# Mutational analysis of a nanobody designed against an Evtepia DUF3870 protein

The target is a DUF3870 domain-containing protein from Evtepia.

Target sequence: MTVPKVFLSGYAKLPDNTTAQKLYNHLVLVVTAESSTGTILDADCTMATELGRRFIRELLVGYALTRGPDPLVERLNQSYYGHLRKALQTCIKGICLQYGELSRSSTAAQ

Starting nanobody, numbered sequentially along the chain: EVQLVESGGGVVQPGGSLRLSCAASGFTFSESNMYWYRQAAGIERELIAAIVLFGFPFYVDSVKGRFTISRDNSENTMYLQMNSLRAEDTGLYYCARPRRGHIVFANGNNPSASWGQGTLVTVSS

Computed backbone of the complex, before any changes:
């Protein structure tokens, strides 16, 4: 049986004159997650290189969004030293906020 | 009222190409994520491509490299260019937007999204 999955996105405006800004103006982070557990199943982002995108995917997959953003932000800070660190934090916080709203909406609909 | 109208489906041979369009109205198109879903016979609808805010595209692995999603905010239209089509690409293709925020389910026919009526793609050998 296929479990319900949600597609969540987070956004951060990039500082002016960055290489990433020339491509998109924003960093975008997307995840799919199991709706009931919040477990991240896949992730992708607008980093310029496939290696960077894979690194972020591997960092996020398996994390339960029900834990909130702080443990994931700490994992990021311990292992990612690139110039997009703050933007990634913002994206992670946005995704966790979206998941929290989904959970509250599902409970309220009951 | 939100309206989504898919077009461009048809019958093609394997290896062929089709371009799908999704005409949108009733909401601020440029501020909405947009999605393509596919439903094959006997299978639930599944997300295959997304174009999120700022025009960034995402694809599931089975279509990556073959399909290209795009949007034209001045025409309130989303597109899906499908190349190198295969028999397993046969199905009903839907465009979608989220009803609330930027959240959709990646599988199933859930009420968190607004849907079009779909356009049929048949890849016959």
């Amino acid at each position: 049986m296929t479990v319900p999955k949600v597609f969540l996105s987070g956004y951060a405006k990039l500082p002016d004159n960055t290489t990433a800004q020339k491509l998109y103006n924003h960093l975008v982070l997307v995840v799919t997650a199991e709706s009931s557990t919040g477990t991240i199943l896949d992730a992708d982002c607008t980093m310029a290189t496939e290696l960077g995108r894979r690194f972020i995917r591997e960092l996020l997959v398996g994390y339960a969004l029900t834990r909130g953003p702080d443990p994931l932000v700490e994992r990021l800070n311990q292992s990612y030293y690139g110039h997009l660190r703050k933007a990634l934090q913002t994206c992670i916080k946005g995704i966790c906020l979206q998941y929290g709203e989904l959970s509250r909406s599902s409970t309220a609909a009951q | 009222e939100v309206q989504l109208v898919e077009s461009g489906g048809g019958v093609v041979q394997p290896g062929g190409s089709l371009r799908l369009s999704c005409a949108a109205s009733g909401f601020t198109f440029s501020e909405s994520n947009m999605y393509w879903y596919r439903q094959a016979a006997g299978i639930e609808r599944e997300l295959i491509a997304a174009i999120v805010l700022f025009g960034f595209p995402f694809y599931v692995d089975s279509v990556k490299g073959r399909f290209t999603i795009s949007r034209d905010n001045s025409e309130n239209t989303m597109y899906l260019q499908m190349n190198s089509l295969r028999a397993e690409d046969t199905g009903l293709y839907y465009c979608a937007r989220p009803r609330r925020g930027h959240i959709v389910f990646a599988n199933g026919n859930n009420p968190s999204a607004s849907w079009g009526q779909g356009t049929l793609v048949t890849v016959s050998s």

All structures and binding effects described here come from prediction rather than measurement.

## 1. Asn107→Gln

Predicted binding is weaker with Asn107→Gln in CDR3. Asparagine hydrogen-bonds to the target backbone at Val3 and Lys5, whereas glutamine only grazes target Thr2 and Lys5. In this version of the loop, the extra methylene probably carries the amide out of position.

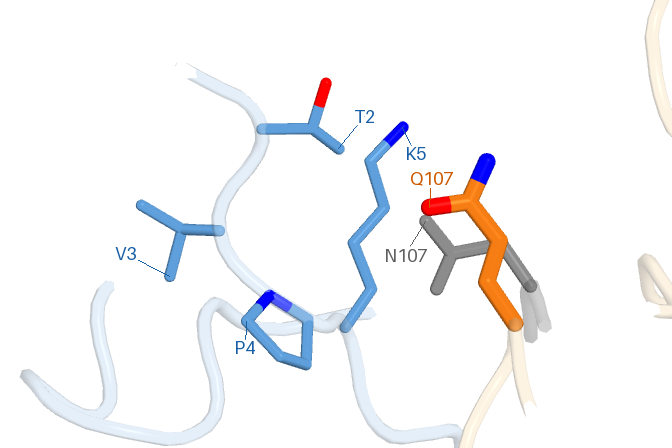
Asn107→Gln, with the old side chain in gray, the new one in orange, and target Thr2, Val3, Pro4 and Lys5 in blue. Only one of the repeated predictions is pictured each time, with dashes for its possible hydrogen bonds; the discussion ignores those that don't recur across predictions.

## 2. Ala50→Val, Ile103→Phe and Asn107→Glu

Combining Ala50→Val in CDR2 with Ile103→Phe and Asn107→Glu in CDR3 gives a variant that ranks lower than the start. Position 50 still rests against target Phe7. Phe103 keeps target Leu8 and Leu102 but trades Gln98 for Val6. Glu107 loses the backbone hydrogen bonds, plausibly because a carboxylate lacks the amide's donor group, although the three effects cannot be separated.

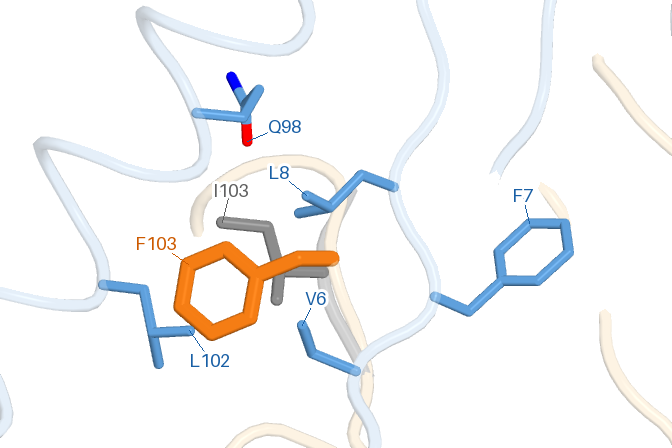
Ile103→Phe beside target Val6, Phe7, Leu8, Gln98 and Leu102.

## 3. Val52→Leu, Phe54→Tyr and Asn107→Gln

The modelled interface deteriorates sharply when Val52→Leu and Phe54→Tyr in CDR2 accompany Asn107→Gln. Originally, Val52 contacts target Phe7, and Phe54 lies against target Tyr11 and His26. The variant cannot be placed reliably on the target, so crowding by the two enlarged CDR2 side chains is only a conjecture.

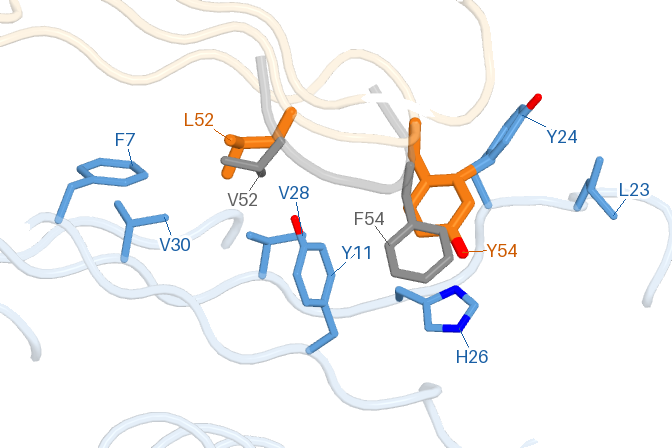
Phe54→Tyr and Val52→Leu near target Phe7, Tyr11, His26 and Val28.

## 4. Phe54→Pro, Ile103→Val and Val104→Ala

Together, Phe54→Pro, Ile103→Val and Val104→Ala are expected to reduce affinity. Pro54 retains target His26 but loses Tyr11, and the hydrogen bond from binder Asn33 to that tyrosine also disappears. In CDR3, Val103 keeps the isoleucine's partners and adds target Val6, while Ala104 preserves the main-chain hydrogen bond with target Phe7. The losses around Tyr11 therefore seem the likeliest cause.

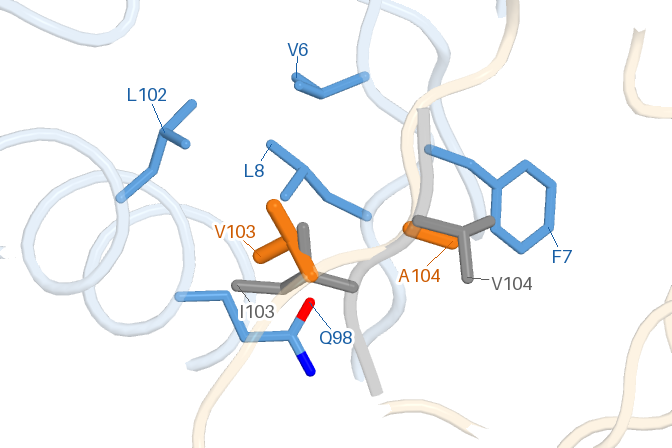
Ile103→Val and Val104→Ala with target Val6, Phe7, Leu8, Gln98 and Leu102.

## 5. Leu53→Asn, Phe54→Met and Phe105→Val

The variant carrying Leu53→Asn, Phe54→Met and Phe105→Val ranks far lower than the start. The original Leu53 and Phe54 both cover target Tyr11, while Phe105 in CDR3 meets target Pro4 and Val6. No dependable binding mode emerges for the variant. Removing nonpolar surface from two loops at once may be responsible.

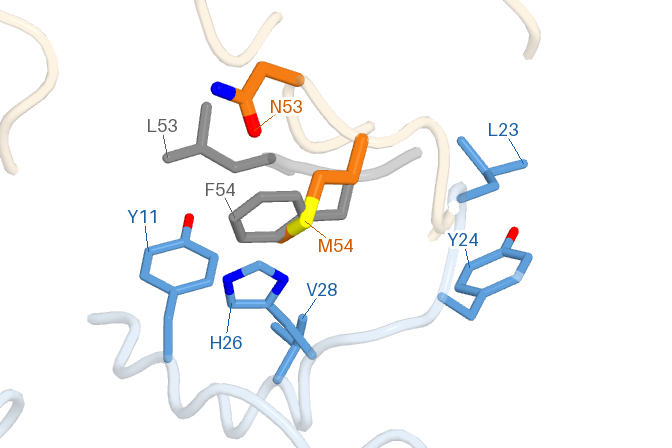
Phe54→Met and Leu53→Asn near target Tyr11, Tyr24 and His26.

## 6. Phe54→Thr

On its own, Phe54→Thr makes predicted binding much weaker. The ring that lies against target Tyr11 and His26 is gone, and the nanobody's placement becomes uncertain. This single mutation shows that the position matters, presumably because a short, polar side chain cannot replace a broad aromatic face against two target rings.

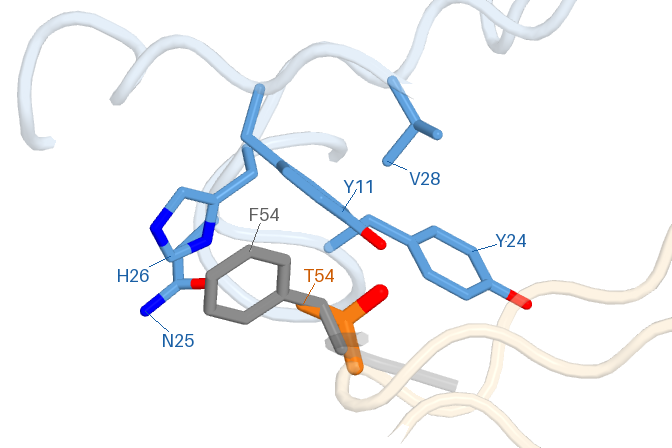
Phe54→Thr with target Tyr11, Tyr24, Asn25, His26 and Val28.

## 7. Asn33→Tyr, Phe58→Leu and Phe105→Tyr

Mutating all three CDRs through Asn33→Tyr, Phe58→Leu and Phe105→Tyr is expected to hurt binding severely. In the start, Asn33 hydrogen-bonds to target Tyr11, Phe58 contacts target Val30 and Asp44, and Phe105 covers target Pro4 and Val6. The new complex is too uncertain to show which mutation does the damage. The starting nanobody remains the best design so far.

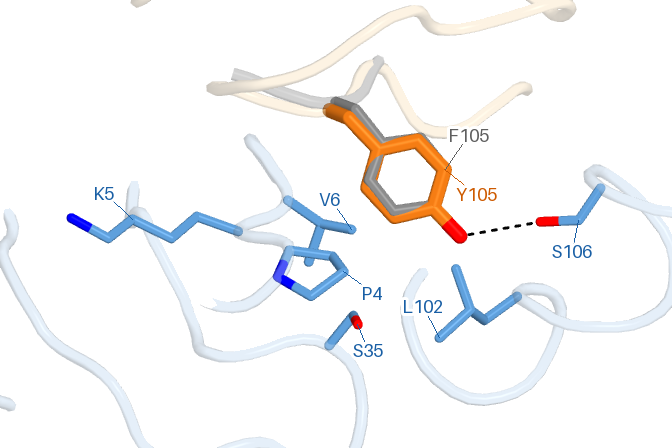
Phe105→Tyr near target Pro4, Val6, Ser35, Leu102 and Ser106.

## 8. Phe56→Tyr

With Phe56→Tyr in CDR2, the modelled interface improves, and this variant becomes the best design so far. The ring stays against target Tyr24, Val28 and Thr46, gives up Cys45, and gains hydrogen bonds to the backbone of Asn25 and His26. The hydroxyl probably helps by adding polar anchoring while most of the packing survives.

Elsewhere, binder Asn107 settles against target Lys5. The gain comes despite the loss of the bond from binder Asn33 to target Tyr11 and the approach of binder Asp61 to the like-charged target Asp42.

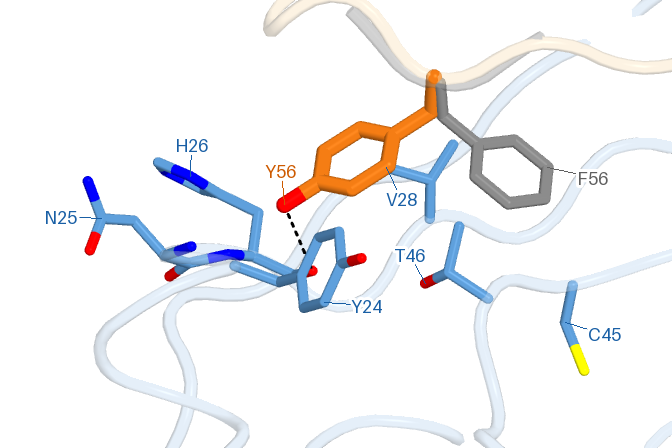
Phe56→Tyr among target Tyr24, Asn25, His26, Val28, Cys45 and Thr46.

## 9. Ile103→Gly, Phe105→Arg and Ala106→Met

Adding Ile103→Gly, Phe105→Arg and Ala106→Met to CDR3 of the Tyr56 design is expected to enhance affinity, and all three are carried forward. Gly103 surrenders most of the isoleucine's packing. Arg105 leaves target Pro4, Val6 and Ser35 for the target helix, contacting Leu102 and hydrogen-bonding to Ser106. Met106 keeps the main-chain bond and packing with target Lys5, and its longer side chain also reaches Val6, Phe7 and Thr32.

Binder Asn33 now bonds to target Ser9 and Tyr11, and binder Val52 also meets Tyr11. However, binder Glu44 loses a bond to target Thr2, and binder Phe58 leaves target Val28 and Val30. Methionine's wider nonpolar contact is a plausible contributor, but the credit belongs to the set.

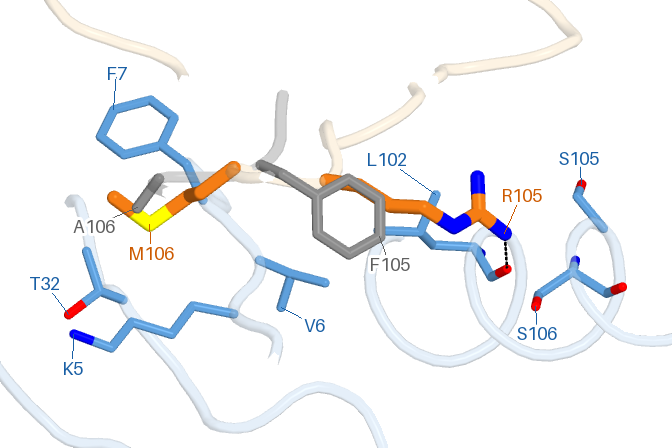
Phe105→Arg and Ala106→Met with target Lys5, Val6, Phe7, Thr32, Leu102 and Ser106.

## 10. Phe58→Leu, Arg105→Lys and Met106→Ile

Predicted binding is much weaker after Phe58→Leu, Arg105→Lys and Met106→Ile. Leu58 holds target Phe7 but exchanges Thr32 for Val30. Lys105 loses both the packing on target Leu102 and the bond to Ser106, and Ile106 keeps its backbone bond but no longer reaches target Phe7. Binder Tyr56 also parts from target Val28 and Val30. Charge and hydrophobic character are conserved, which suggests that reach and shape matter at one or more of these sites.

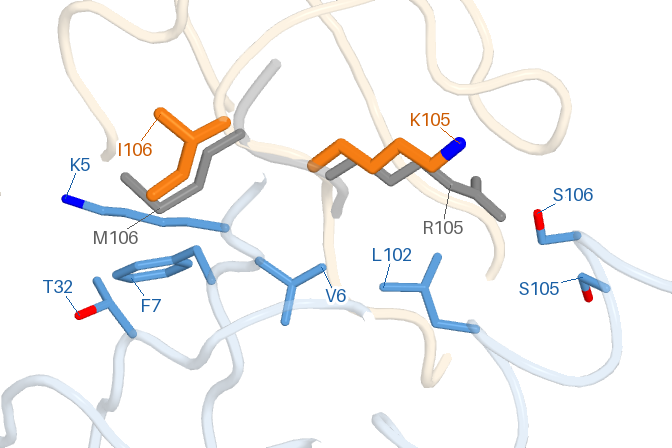
Met106→Ile and Arg105→Lys with target Lys5, Val6, Phe7, Thr32, Leu102 and Ser106.

## 11. His102→Leu

His102→Leu in CDR3 leaves predicted binding essentially unchanged and is not retained. Histidine only skims target Gln98, Glu101 and Ser105, whereas leucine rests on Glu101. A nonpolar contact with a charged helix residue probably offers little.

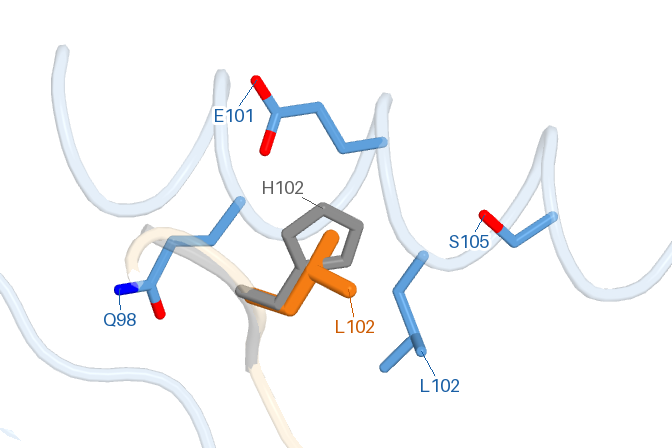
His102→Leu beside target Gln98, Glu101, Leu102 and Ser105.

## 12. Leu53→Tyr, Phe54→Asn and Val104→Tyr

Introducing Leu53→Tyr, Phe54→Asn and Val104→Tyr yields a variant that ranks far lower than the best design so far. Beforehand, Leu53 and Phe54 share target Tyr11, and Val104 both touches target Phe7 and pairs with its backbone. The variant has no trustworthy docked arrangement. Losing the ring at position 54 could suffice, as in variant 6, though the bulky tyrosines may contribute.

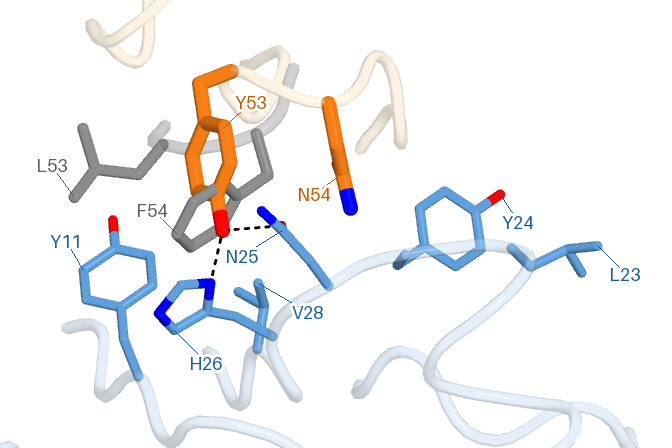
Phe54→Asn and Leu53→Tyr near target Tyr11, Tyr24 and His26.

## 13. Tyr56→Phe, Arg99→Pro and Asn107→Gln

Predicted binding is stronger with Tyr56→Phe, Arg99→Pro and Asn107→Gln, making this the best design so far. By this stage Tyr56 hydrogen-bonds to target Asp44 instead of the backbone seen in variant 8. Phenylalanine replaces that bond with packing on target Asp44 and Cys45, keeping Val28, Val30 and Thr46. Gln107 bonds to the backbone of target Lys5, a residue that Asn107 now only brushes.

Neither residue at CDR3 position 99 makes a persistent target contact, but the backbone of binder Gly101 gains a bond to target Gln98. Proline may restrain the loop, and the remodelled CDR3 may explain why glutamine fits here but not in variant 1. None of these effects is isolated.

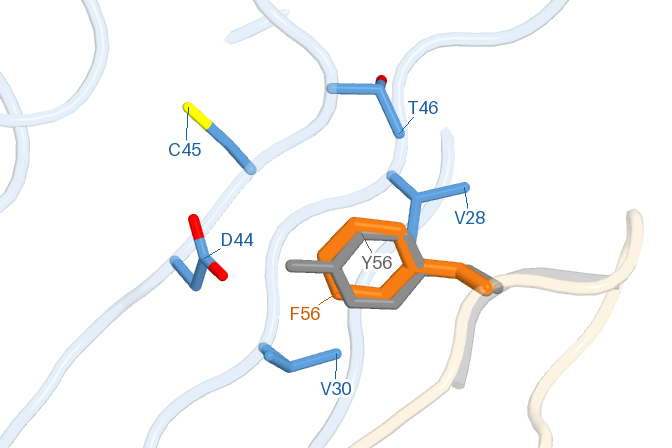
Tyr56→Phe among target Val28, Val30, Asp44, Cys45 and Thr46.

## 14. Ala50→Leu, Phe54→Trp and Gln107→Tyr

Under Ala50→Leu, Phe54→Trp and Gln107→Tyr, the modelled interface deteriorates greatly. Leu50 still touches target Phe7, but binder Tyr35 and Val52 no longer do, perhaps because leucine displaces them. Trp54 keeps target Tyr11 and His26 while swapping Tyr24 for Val28. Tyr107 lies against target Lys5 without the backbone bond, and binder Asn33 loses its bond to target Ser9.

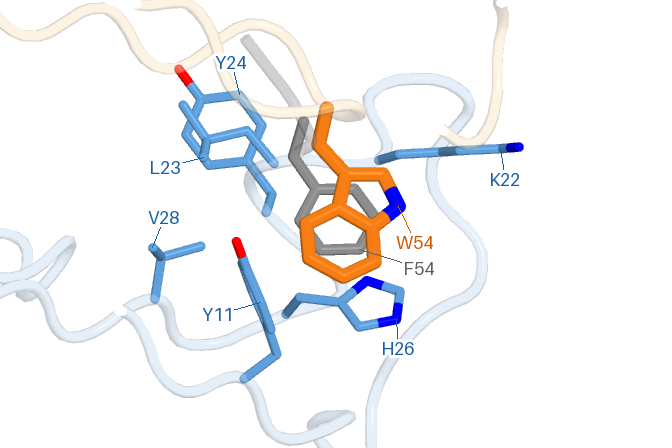
Phe54→Trp with target Tyr11, Tyr24, His26 and Val28.

## 15. Tyr35→Trp, Phe54→Thr and His102→Asn

Tyr35→Trp in CDR1, joined by Phe54→Thr and His102→Asn, is expected to reduce affinity greatly. Trp35 stays on target Phe7, but Thr54 abandons target Tyr11, Tyr24 and His26 for a glancing contact with Leu23, consistent with variant 6. Asn102 leaves target Glu101. Binder Val52 also loses target Phe7, and binder Arg105 loses a bond to the backbone of target Leu102.

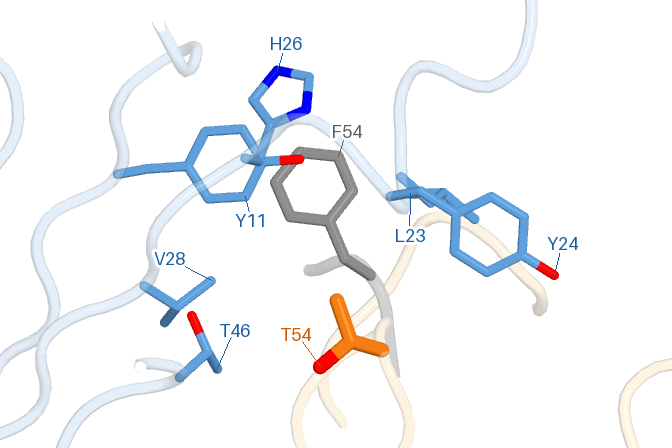
Phe54→Thr near target Tyr11, Leu23, Tyr24 and His26.

## 16. Tyr35→Trp

Tyr35→Trp alone ranks far lower than the best design so far. Both rings contact target Phe7, and the only interaction lost is the bond from binder Asn33 to target Ser9. The larger indole may disturb its neighbours, but the contacts do not fully explain so large a penalty.

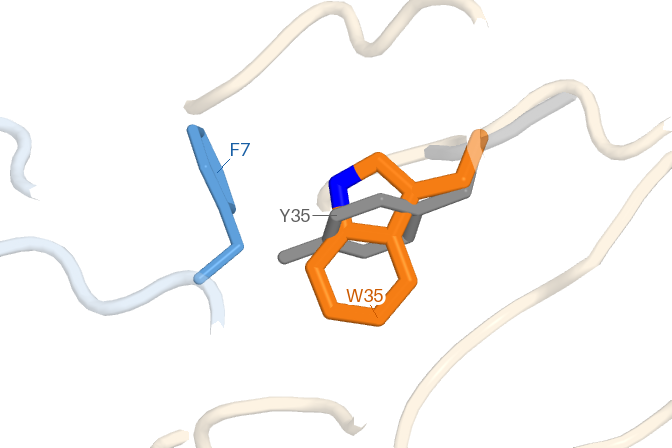
Tyr35→Trp beside target Phe7.

## The final design and what the predictions favor

Variant 13 is the overall best and ranks far higher than the start. It carries Arg99→Pro, Ile103→Gly, Phe105→Arg, Ala106→Met and Asn107→Gln, all in CDR3, and its interface is predicted with confidence.

Final sequence: EVQLVESGGGVVQPGGSLRLSCAASGFTFSESNMYWYRQAAGIERELIAAIVLFGFPFYVDSVKGRFTISRDNSENTMYLQMNSLRAEDTGLYYCARPPRGHGVRMQGNNPSASWGQGTLVTVSS

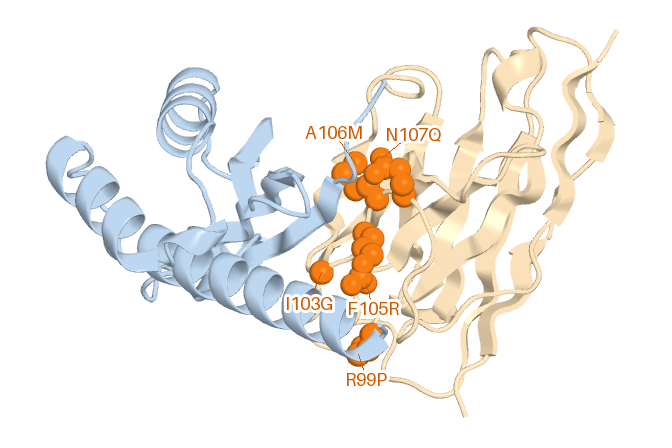
The final complex, with the target in pale blue, the binder in pale orange and side chains that differ from the start as orange spheres.

The predictions favor a binder that surrounds target Phe7 with closely fitted aromatic and aliphatic residues: Tyr35, Leu47, Ala50, Val52, Phe58, Val104 and Met106. Around target Tyr11, they favor a small hydrogen-bonding amide at binder position 33, leucine at 53 and, most clearly, phenylalanine at 54. Position 56 suits an aromatic ring over target Val28 and Thr46, with the value of a hydroxyl apparently depending on context.

In CDR3, the preferred arrangement pairs the backbones of residues 104 and 106 with the target strand. It places a long nonpolar side chain at 106, arginine at 105 toward the target helix, and an amide at 107 that can reach the backbone of target Lys5. Binder position 102 tolerates leucine, and 103 can be glycine in the remodelled loop.

The clearest mutations to avoid are Phe54→Thr and Tyr35→Trp, each strongly unfavorable alone. Every other replacement of Phe54, and the seemingly conservative set at 58, 105 and 106, also accompanies weaker predicted binding, although these are tested only in combination.